Side-chain substitutions in a nanobody against a Xanthomonas transcriptional regulator

The target was a transcriptional regulator from Xanthomonas: MSLGARLKAERKRLRLTQIEMAEACGISRWAQLYFEKDINVPGGAYLLAAYAAGVDVMYVLLGQPSKIEPAALRLLTAFDRAPASTRESVLSLLGVAQQDGSR

The starting nanobody, numbered sequentially along its chain: QVQLQESGGGLVQAGGSLRLSCAASGRTDSIRRMGWFRQAPGKEREFVTAIYWITGIANYADSVKGRFTISRDNAKNTAYLQMNSLKPEDTAVYYCAGGGVGSVRRPEDYDYWGQGTQVTVSS

Predicted complex (target, then binder):
């Protein structure tokens, strides 16, 4: 997905119209449309306002959500709380090298 | 947990002015916006205005543009609503709302609510 497509998806996730998104960001409806169509790239002031309105700006810019999935968070929490021997066994089962130094 | 406390309501003649305050207390570090809604007897709660905390960008209902001004004092975690050129149709209970994401115009998108303050505009 393009930057503009991810921005549109985030606006729809928040249940905002283009007019409402533009109002939240202090820009015209035209400028919002042009960002969503990949005609213009949004600047820092817009991105700060979009963040304040609830947009995941890391996802919009880079395609990588800023939040960890709930299932992944539960796994990481359980791993962190496990005894060291259990953690070593899990890493061995998954084929992860000791002291994960790989790139 | 956040508590919102409104103040500044009262009785005023048409054409007069009032200033409302909404002070936020508790765990306020994640509040991204604060706003005002109003409810007249027999009507649904309607959007008046809101301000985004980080940017200071404000949004207004068409019925209050040019007459009402929202502002904020980040140090005091307080939003202010200056109401000028008041009309009898502005008579309502005014509610402060805070937090949440999504539309500032939708009451269901806010996490916290004040108890409301009465504003009465006599003709």
């Amino acid at each position: 997905m393009s930057l503009g497509a991810r921005l549109k998806a985030e606006r729809k996730r928040l249940r905002l119209t283009q007019i409402e998104m533009a109002e939240a960001c202090g820009i015209s409806r035209w400028a919002q449309l042009y960002f969503e169509k990949d005609i213009n790239v949004p600047g820092g002031a817009y991105l700060l306002a979009a963040y304040a309105a609830g947009v995941d700006v890391m996802y919009v810019l880079l395609g990588q959500p800023s939040k960890i999935e709930p299932a992944a968070l539960r796994l990481l929490t359980a791993f962190d709380r496990a005894p060291a021997s259990t953690r070593e066994s899990v890493l061995s089962l998954l084929g992860v090298a000791q002291q994960d130094g790989s790139r | 947990q956040v508590q919102l406390q409104e103040s500044g309501g009262g009785l005023v003649q048409a054409g007069g002015s009032l200033r409302l305050s909404c002070a936020a207390s508790g765990r306020t570090d994640s509040i991204r916006r604060m706003g005002w809604f109003r409810q007249a007897p027999g009507k649904e709660r309607e959007f008046v205005t809101a301000i985004y905390w980080i940017t200071g960008i404000a949004n207004y209902a068409d019925s209050v543009k040019g007459r009402f001004t929202i502002s904020r004092d980040n140090a005091k975690n307080t939003a202010y609503l200056q109401m000028n050129s008041l009309k009898p149709e502005d008579t309502a209970v005014y509610y402060c709302a805070g937090g949440g994401v999504g539309s500032v115009r939708r009451p269901e998108d806010y996490d916290y609510w004040g108890q409301g303050t009465q504003v009465t505009v006599s003709s």

None of these binders was made or assayed; all structures and outcomes are predictions.

The first design introduced I31T in the binder's CDR1, where isoleucine had no lasting contact with the target. It ranked better than the starting sequence and became the baseline. Threonine made no steady contact either, so the contacts do not explain the gain.

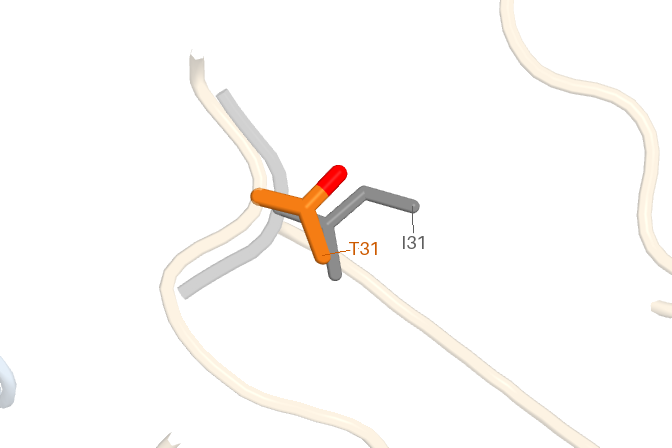
I31T, with no target residue near enough to draw; close-ups show the old side chain in gray, the new one in orange and target residues in blue. The close-ups each come from a single predicted structure, whose polar contacts are dashed; a bond that most other predictions lack is treated as absent in the text.

In CDR2, I54L replaced an isoleucine that lay against the target's helical residues L48 and Y51. The design scored above the baseline, and the substitution was kept. Leucine retained Y51 and met A52 in place of L48. Because it branches farther from the backbone, it may fit this nonpolar surface more comfortably.

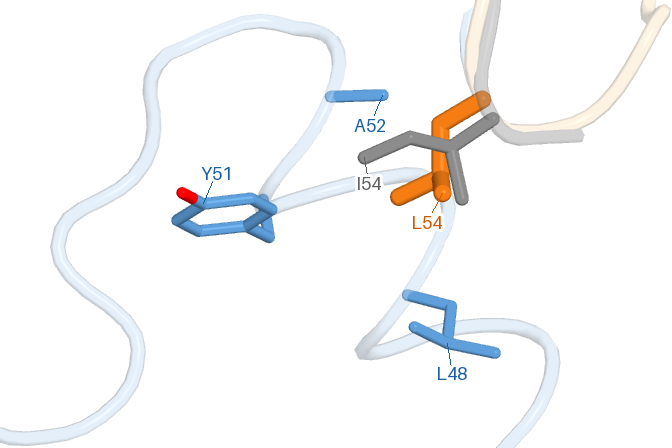
I54L beside target residues L48, Y51 and A52.

Y52D, also in CDR2, removed a ring that rested on the target's A24, A52 and A53. This design ranked far worse and was discarded. It could not be placed on the target with confidence. Alanines offer a carboxylate no side-chain partner, so the substitution probably exchanged a broad hydrophobic contact for a charge that is costly to bury.

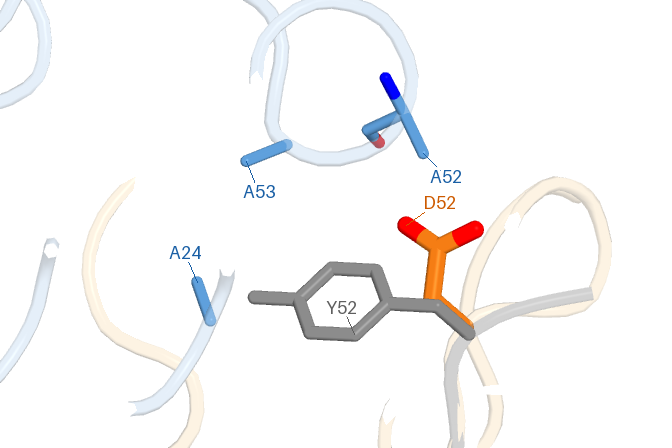
Y52D laid onto the earlier design's pose, with target residues A24, A52 and A53.

L54V shortened the binder side chain that touched the target's Y51 and A52. The result scored below the baseline, and leucine stayed. Valine reached only L48, although the binder's V101 picked up a contact with the target's G54. All three residues tried here are hydrophobic, which suggests that reach and shape set leucine apart.

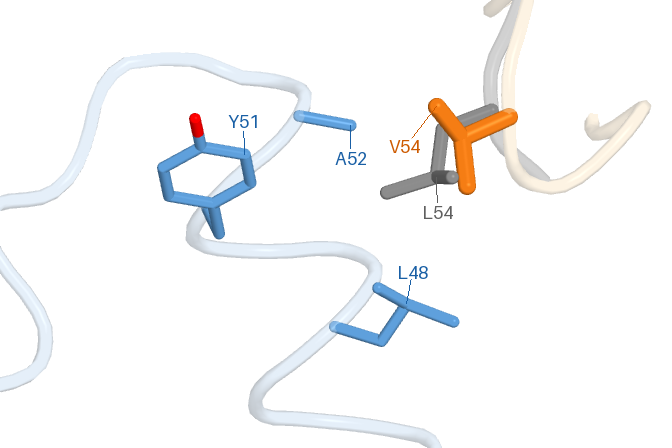
L54V with target residues L48, Y51 and A52.

The binder's I57, in CDR2, lay against the target's C25 and G26, where a helix gives way to a loop. With I57Y the design ranked far worse and was set aside. Tyrosine kept those contacts and added the target's A49, while the binder's V101 met the target's G54. The added contacts do not account for the drop, though the ring may have been too bulky for the site.

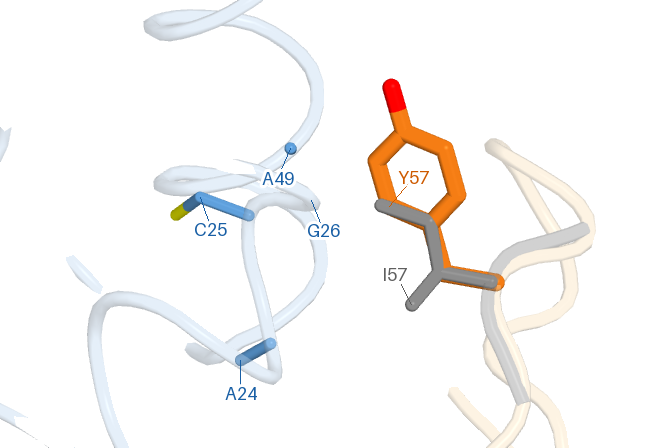
I57Y near target residues A24, C25, G26 and A49, with the old binder laid onto the new pose.

N59T altered a CDR2 asparagine that rested against the target's E23 and hydrogen-bonded to its backbone. It scored above the baseline and was carried forward with I31T and I54L. Threonine only grazed E23, but the binder's R32 gained a hydrogen bond to the backbone of the target's A52, and its I57 reached the target's A24. The shorter side chain may have let neighboring residues settle closer, outweighing the lost bond.

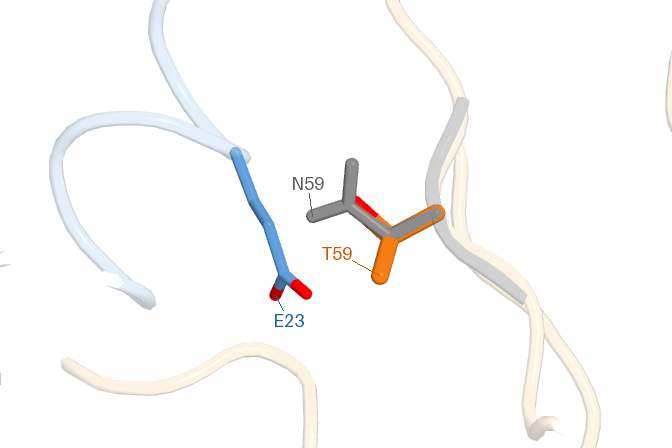
N59T and target residue E23, with the old binder laid onto the new pose.

I57R put a long, charged side chain where the binder's isoleucine now touched the target's A24, C25 and G26. The design fell far below the baseline and was dropped. Arginine retained only G26. The binder's T59 moved against the target's E23, while R32 lost its bond to the target's A52. Together with the tyrosine result, this suggests a site suited to a compact nonpolar residue.

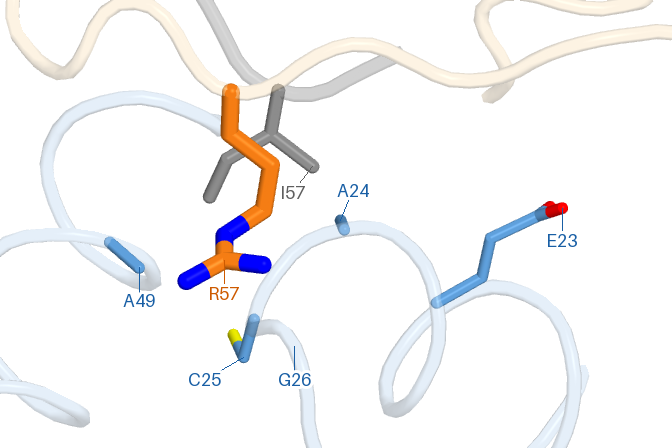
I57R among target residues E23, A24, C25, G26 and A49.

In CDR3, S103I replaced a serine that hydrogen-bonded to the target's E20. It ranked far worse, so serine remained. Isoleucine lay against E20 but could not donate a side-chain hydrogen bond, and the pose shifted. The binder's T59 gained contact with the target's E23, but the binder lost its bonds from R32 to the target's A52 and from R106 to L14, along with the contact of I57 with A24. Nonpolar bulk beside a carboxylate probably unsettled the wider interface.

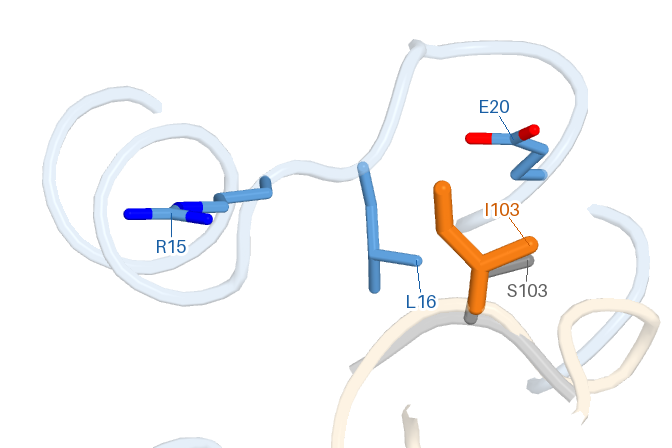
S103I with target residues R15, L16 and E20.

The binder's T55, in CDR2, sat against the target's L48 and A49. T55I, which exchanged its hydroxyl for an ethyl group, scored far below the baseline and was not kept. The prediction gave no reliable binding arrangement. Even beside nonpolar residues, a modest increase in size or the loss of the hydroxyl seemed poorly tolerated.

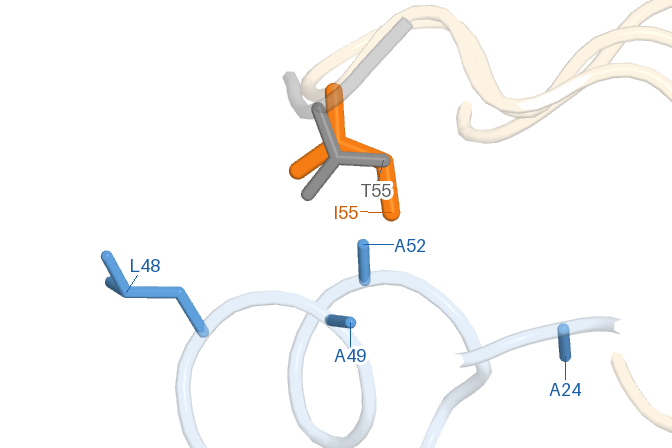
T55I near target residues A24, L48, A49 and A52.

T55Y placed an aromatic ring at the same contact with the target's L48 and A49. This design ranked far worse, leaving the baseline unchanged. Tyrosine kept A49 and hydrogen-bonded to the backbone of the target's A45, and the binder's T59 bonded to the target's E23. However, the binder's R32 lost its bonds to the target's Y51 and A52, and the binder's Y52 left that alanine. The ring probably levered its neighbors off the helix.

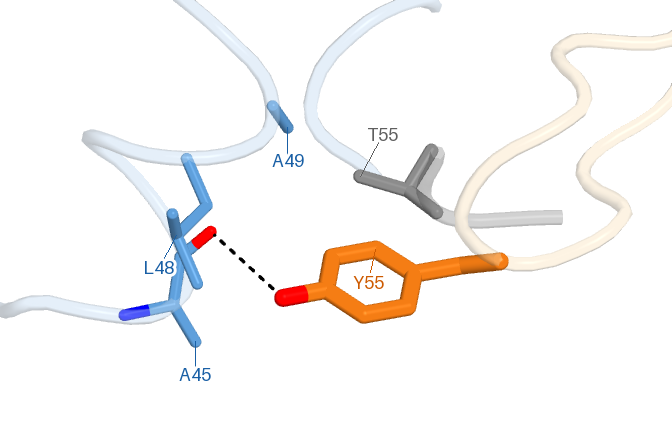
T55Y with target residues A45, L48 and A49.

T55N set an amide in place of the threonine beside the target's L48 and A49. It scored far below the baseline and was discarded. Asparagine merely brushed A49; the binder's R32 lost its bond to the target's A52, and L54 lost touch with the target's Y51. Since aliphatic, aromatic and polar replacements all fared poorly, threonine's small, branched shape probably mattered more than polarity alone.

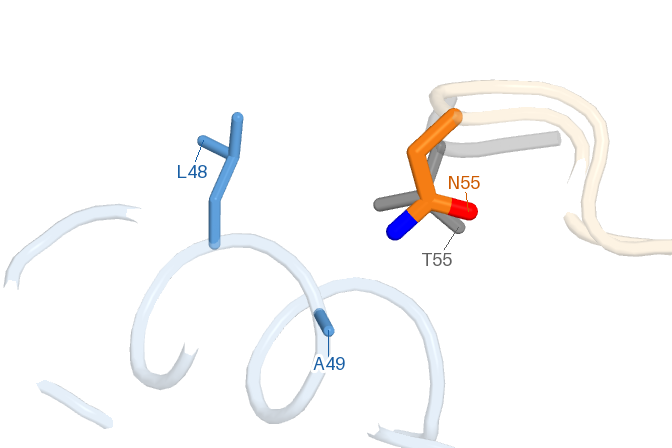
T55N beside target residues L48 and A49.

S30G removed a CDR1 side chain that had no persistent contact with the target. The design ranked about level with the baseline and was not adopted. Glycine formed no steady contact either, consistent with a position that contributed little to recognition.

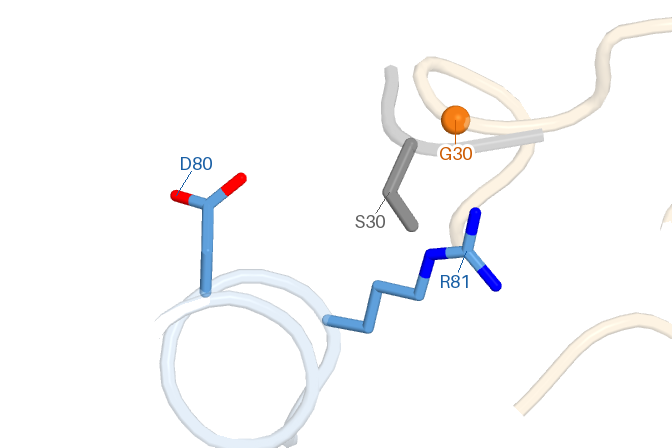
S30G with target residues D80 and R81.

Nearby in CDR1, T28L enlarged a residue that likewise had no regular partner on the target. It scored about the same, and threonine was retained. Leucine found no lasting partner, so its extra hydrophobic surface presumably had nothing to bury against.

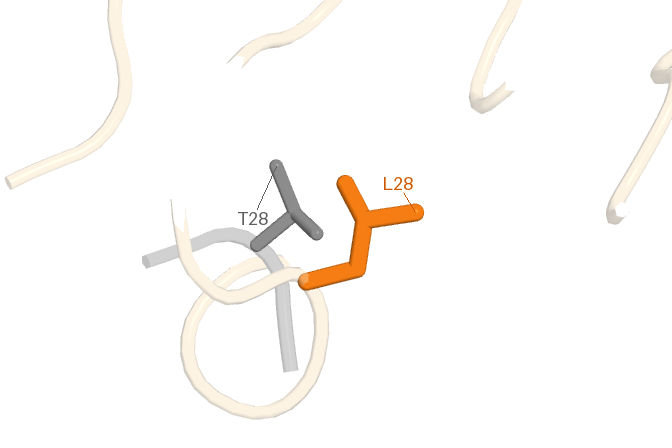
T28L, with the old binder laid onto the new pose and no target residue near enough to draw.

The binder's R106, in CDR3, hydrogen-bonded to the backbone of the target's L14 and R15 and lay against R15 despite their like charges. R106Y ranked worse and was set aside. Tyrosine gave up those contacts and bonded to the target's E20 instead. Arginine's backbone bonds were probably worth more than this new bond and any relief from repulsion.

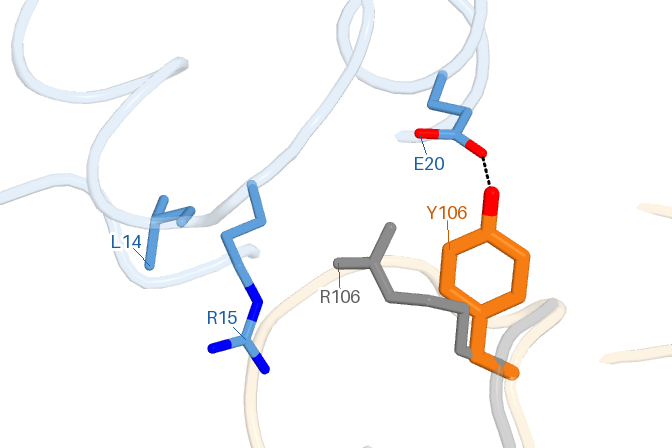
R106Y with target residues L14, R15 and E20.

R106F replaced the same arginine, with its hold on the target's L14 and R15, by a ring lacking a hydroxyl. The design scored below the baseline, and arginine stayed. Phenylalanine kept no steady contact with the target. Both aromatic results suggest that this position favors a long, flexible donor able to reach backbone carbonyls.

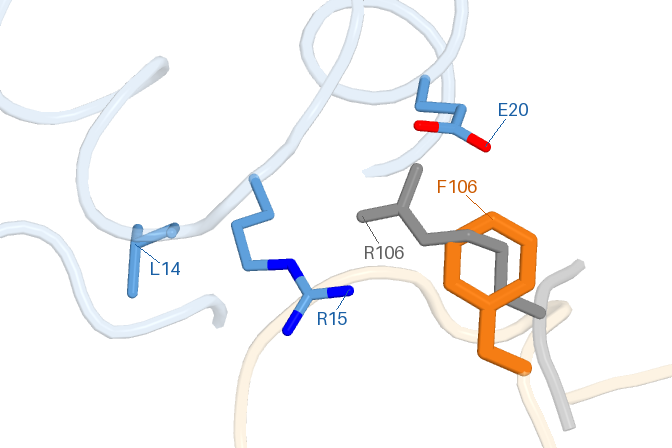
R106F with target residues L14, R15 and E20.

S103R offered a positive charge in place of the binder serine bonded to the target's E20. It ranked worse and was not kept. Arginine formed no salt bridge with E20, lying instead against the target's L16 and the like-charged R15. The binder again lost the links from R32, I57 and R106 to the target's A52, A24 and L14, respectively. As with isoleucine, a larger residue seemed unable to fill the role of the small hydroxyl.

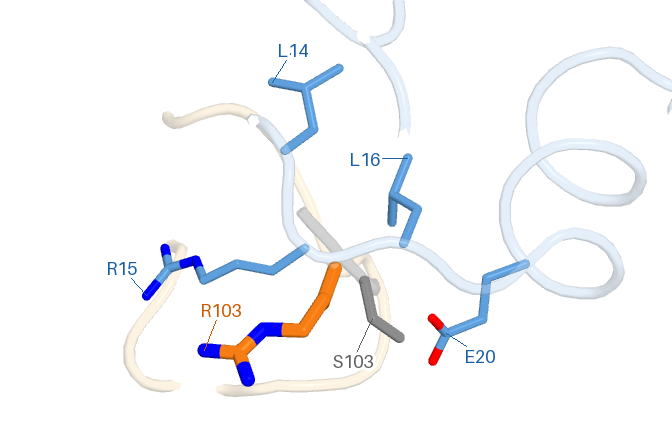
S103R among target residues L14, R15, L16 and E20.

The best design combined I31T, I54L and N59T. It ranked far better than the starting nanobody, and its interface was predicted with moderate confidence.

Its sequence was: QVQLQESGGGLVQAGGSLRLSCAASGRTDSTRRMGWFRQAPGKEREFVTAIYWLTGIATYADSVKGRFTISRDNAKNTAYLQMNSLKPEDTAVYYCAGGGVGSVRRPEDYDYWGQGTQVTVSS

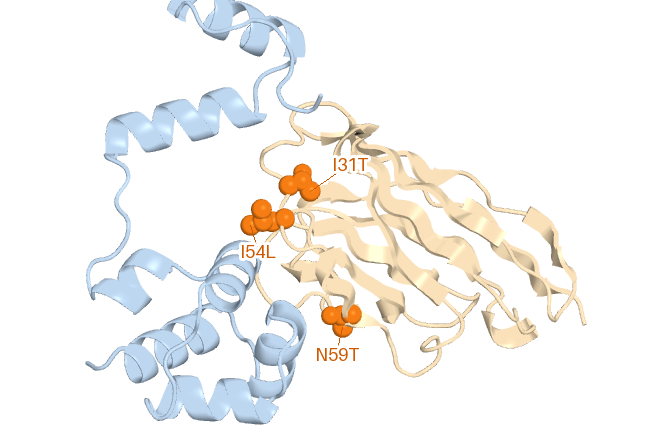
The final complex, with the target in pale blue, the binder in pale orange and the side chains that differ from the start as orange spheres.

The predictions favor a closely fitted CDR2 over the target's largely nonpolar helical surface. On the binder, that means tyrosine at 52 over the target's A24, A52 and A53; leucine at 54 against L48, Y51 and A52; a small threonine at 55 beside L48 and A49; and a compact isoleucine at 57 against A24, C25 and G26. Threonine is preferred at 59 and, for unexplained reasons, at 31.

Around this core, they favor a small hydroxyl at binder position 103 for the target's E20 and arginine at 106 for the backbone of L14 and R15. The binder's R32 bonded to the target backbone at Y51 and A52, its R105 formed a salt bridge with E23, and its V101 touched L14, although none of these was varied. The changes to avoid are negative charge at 52, shortening at 54, added bulk at 55, 57 or 103, and aromatic rings at 106, especially where a new local contact comes at the cost of established ones nearby.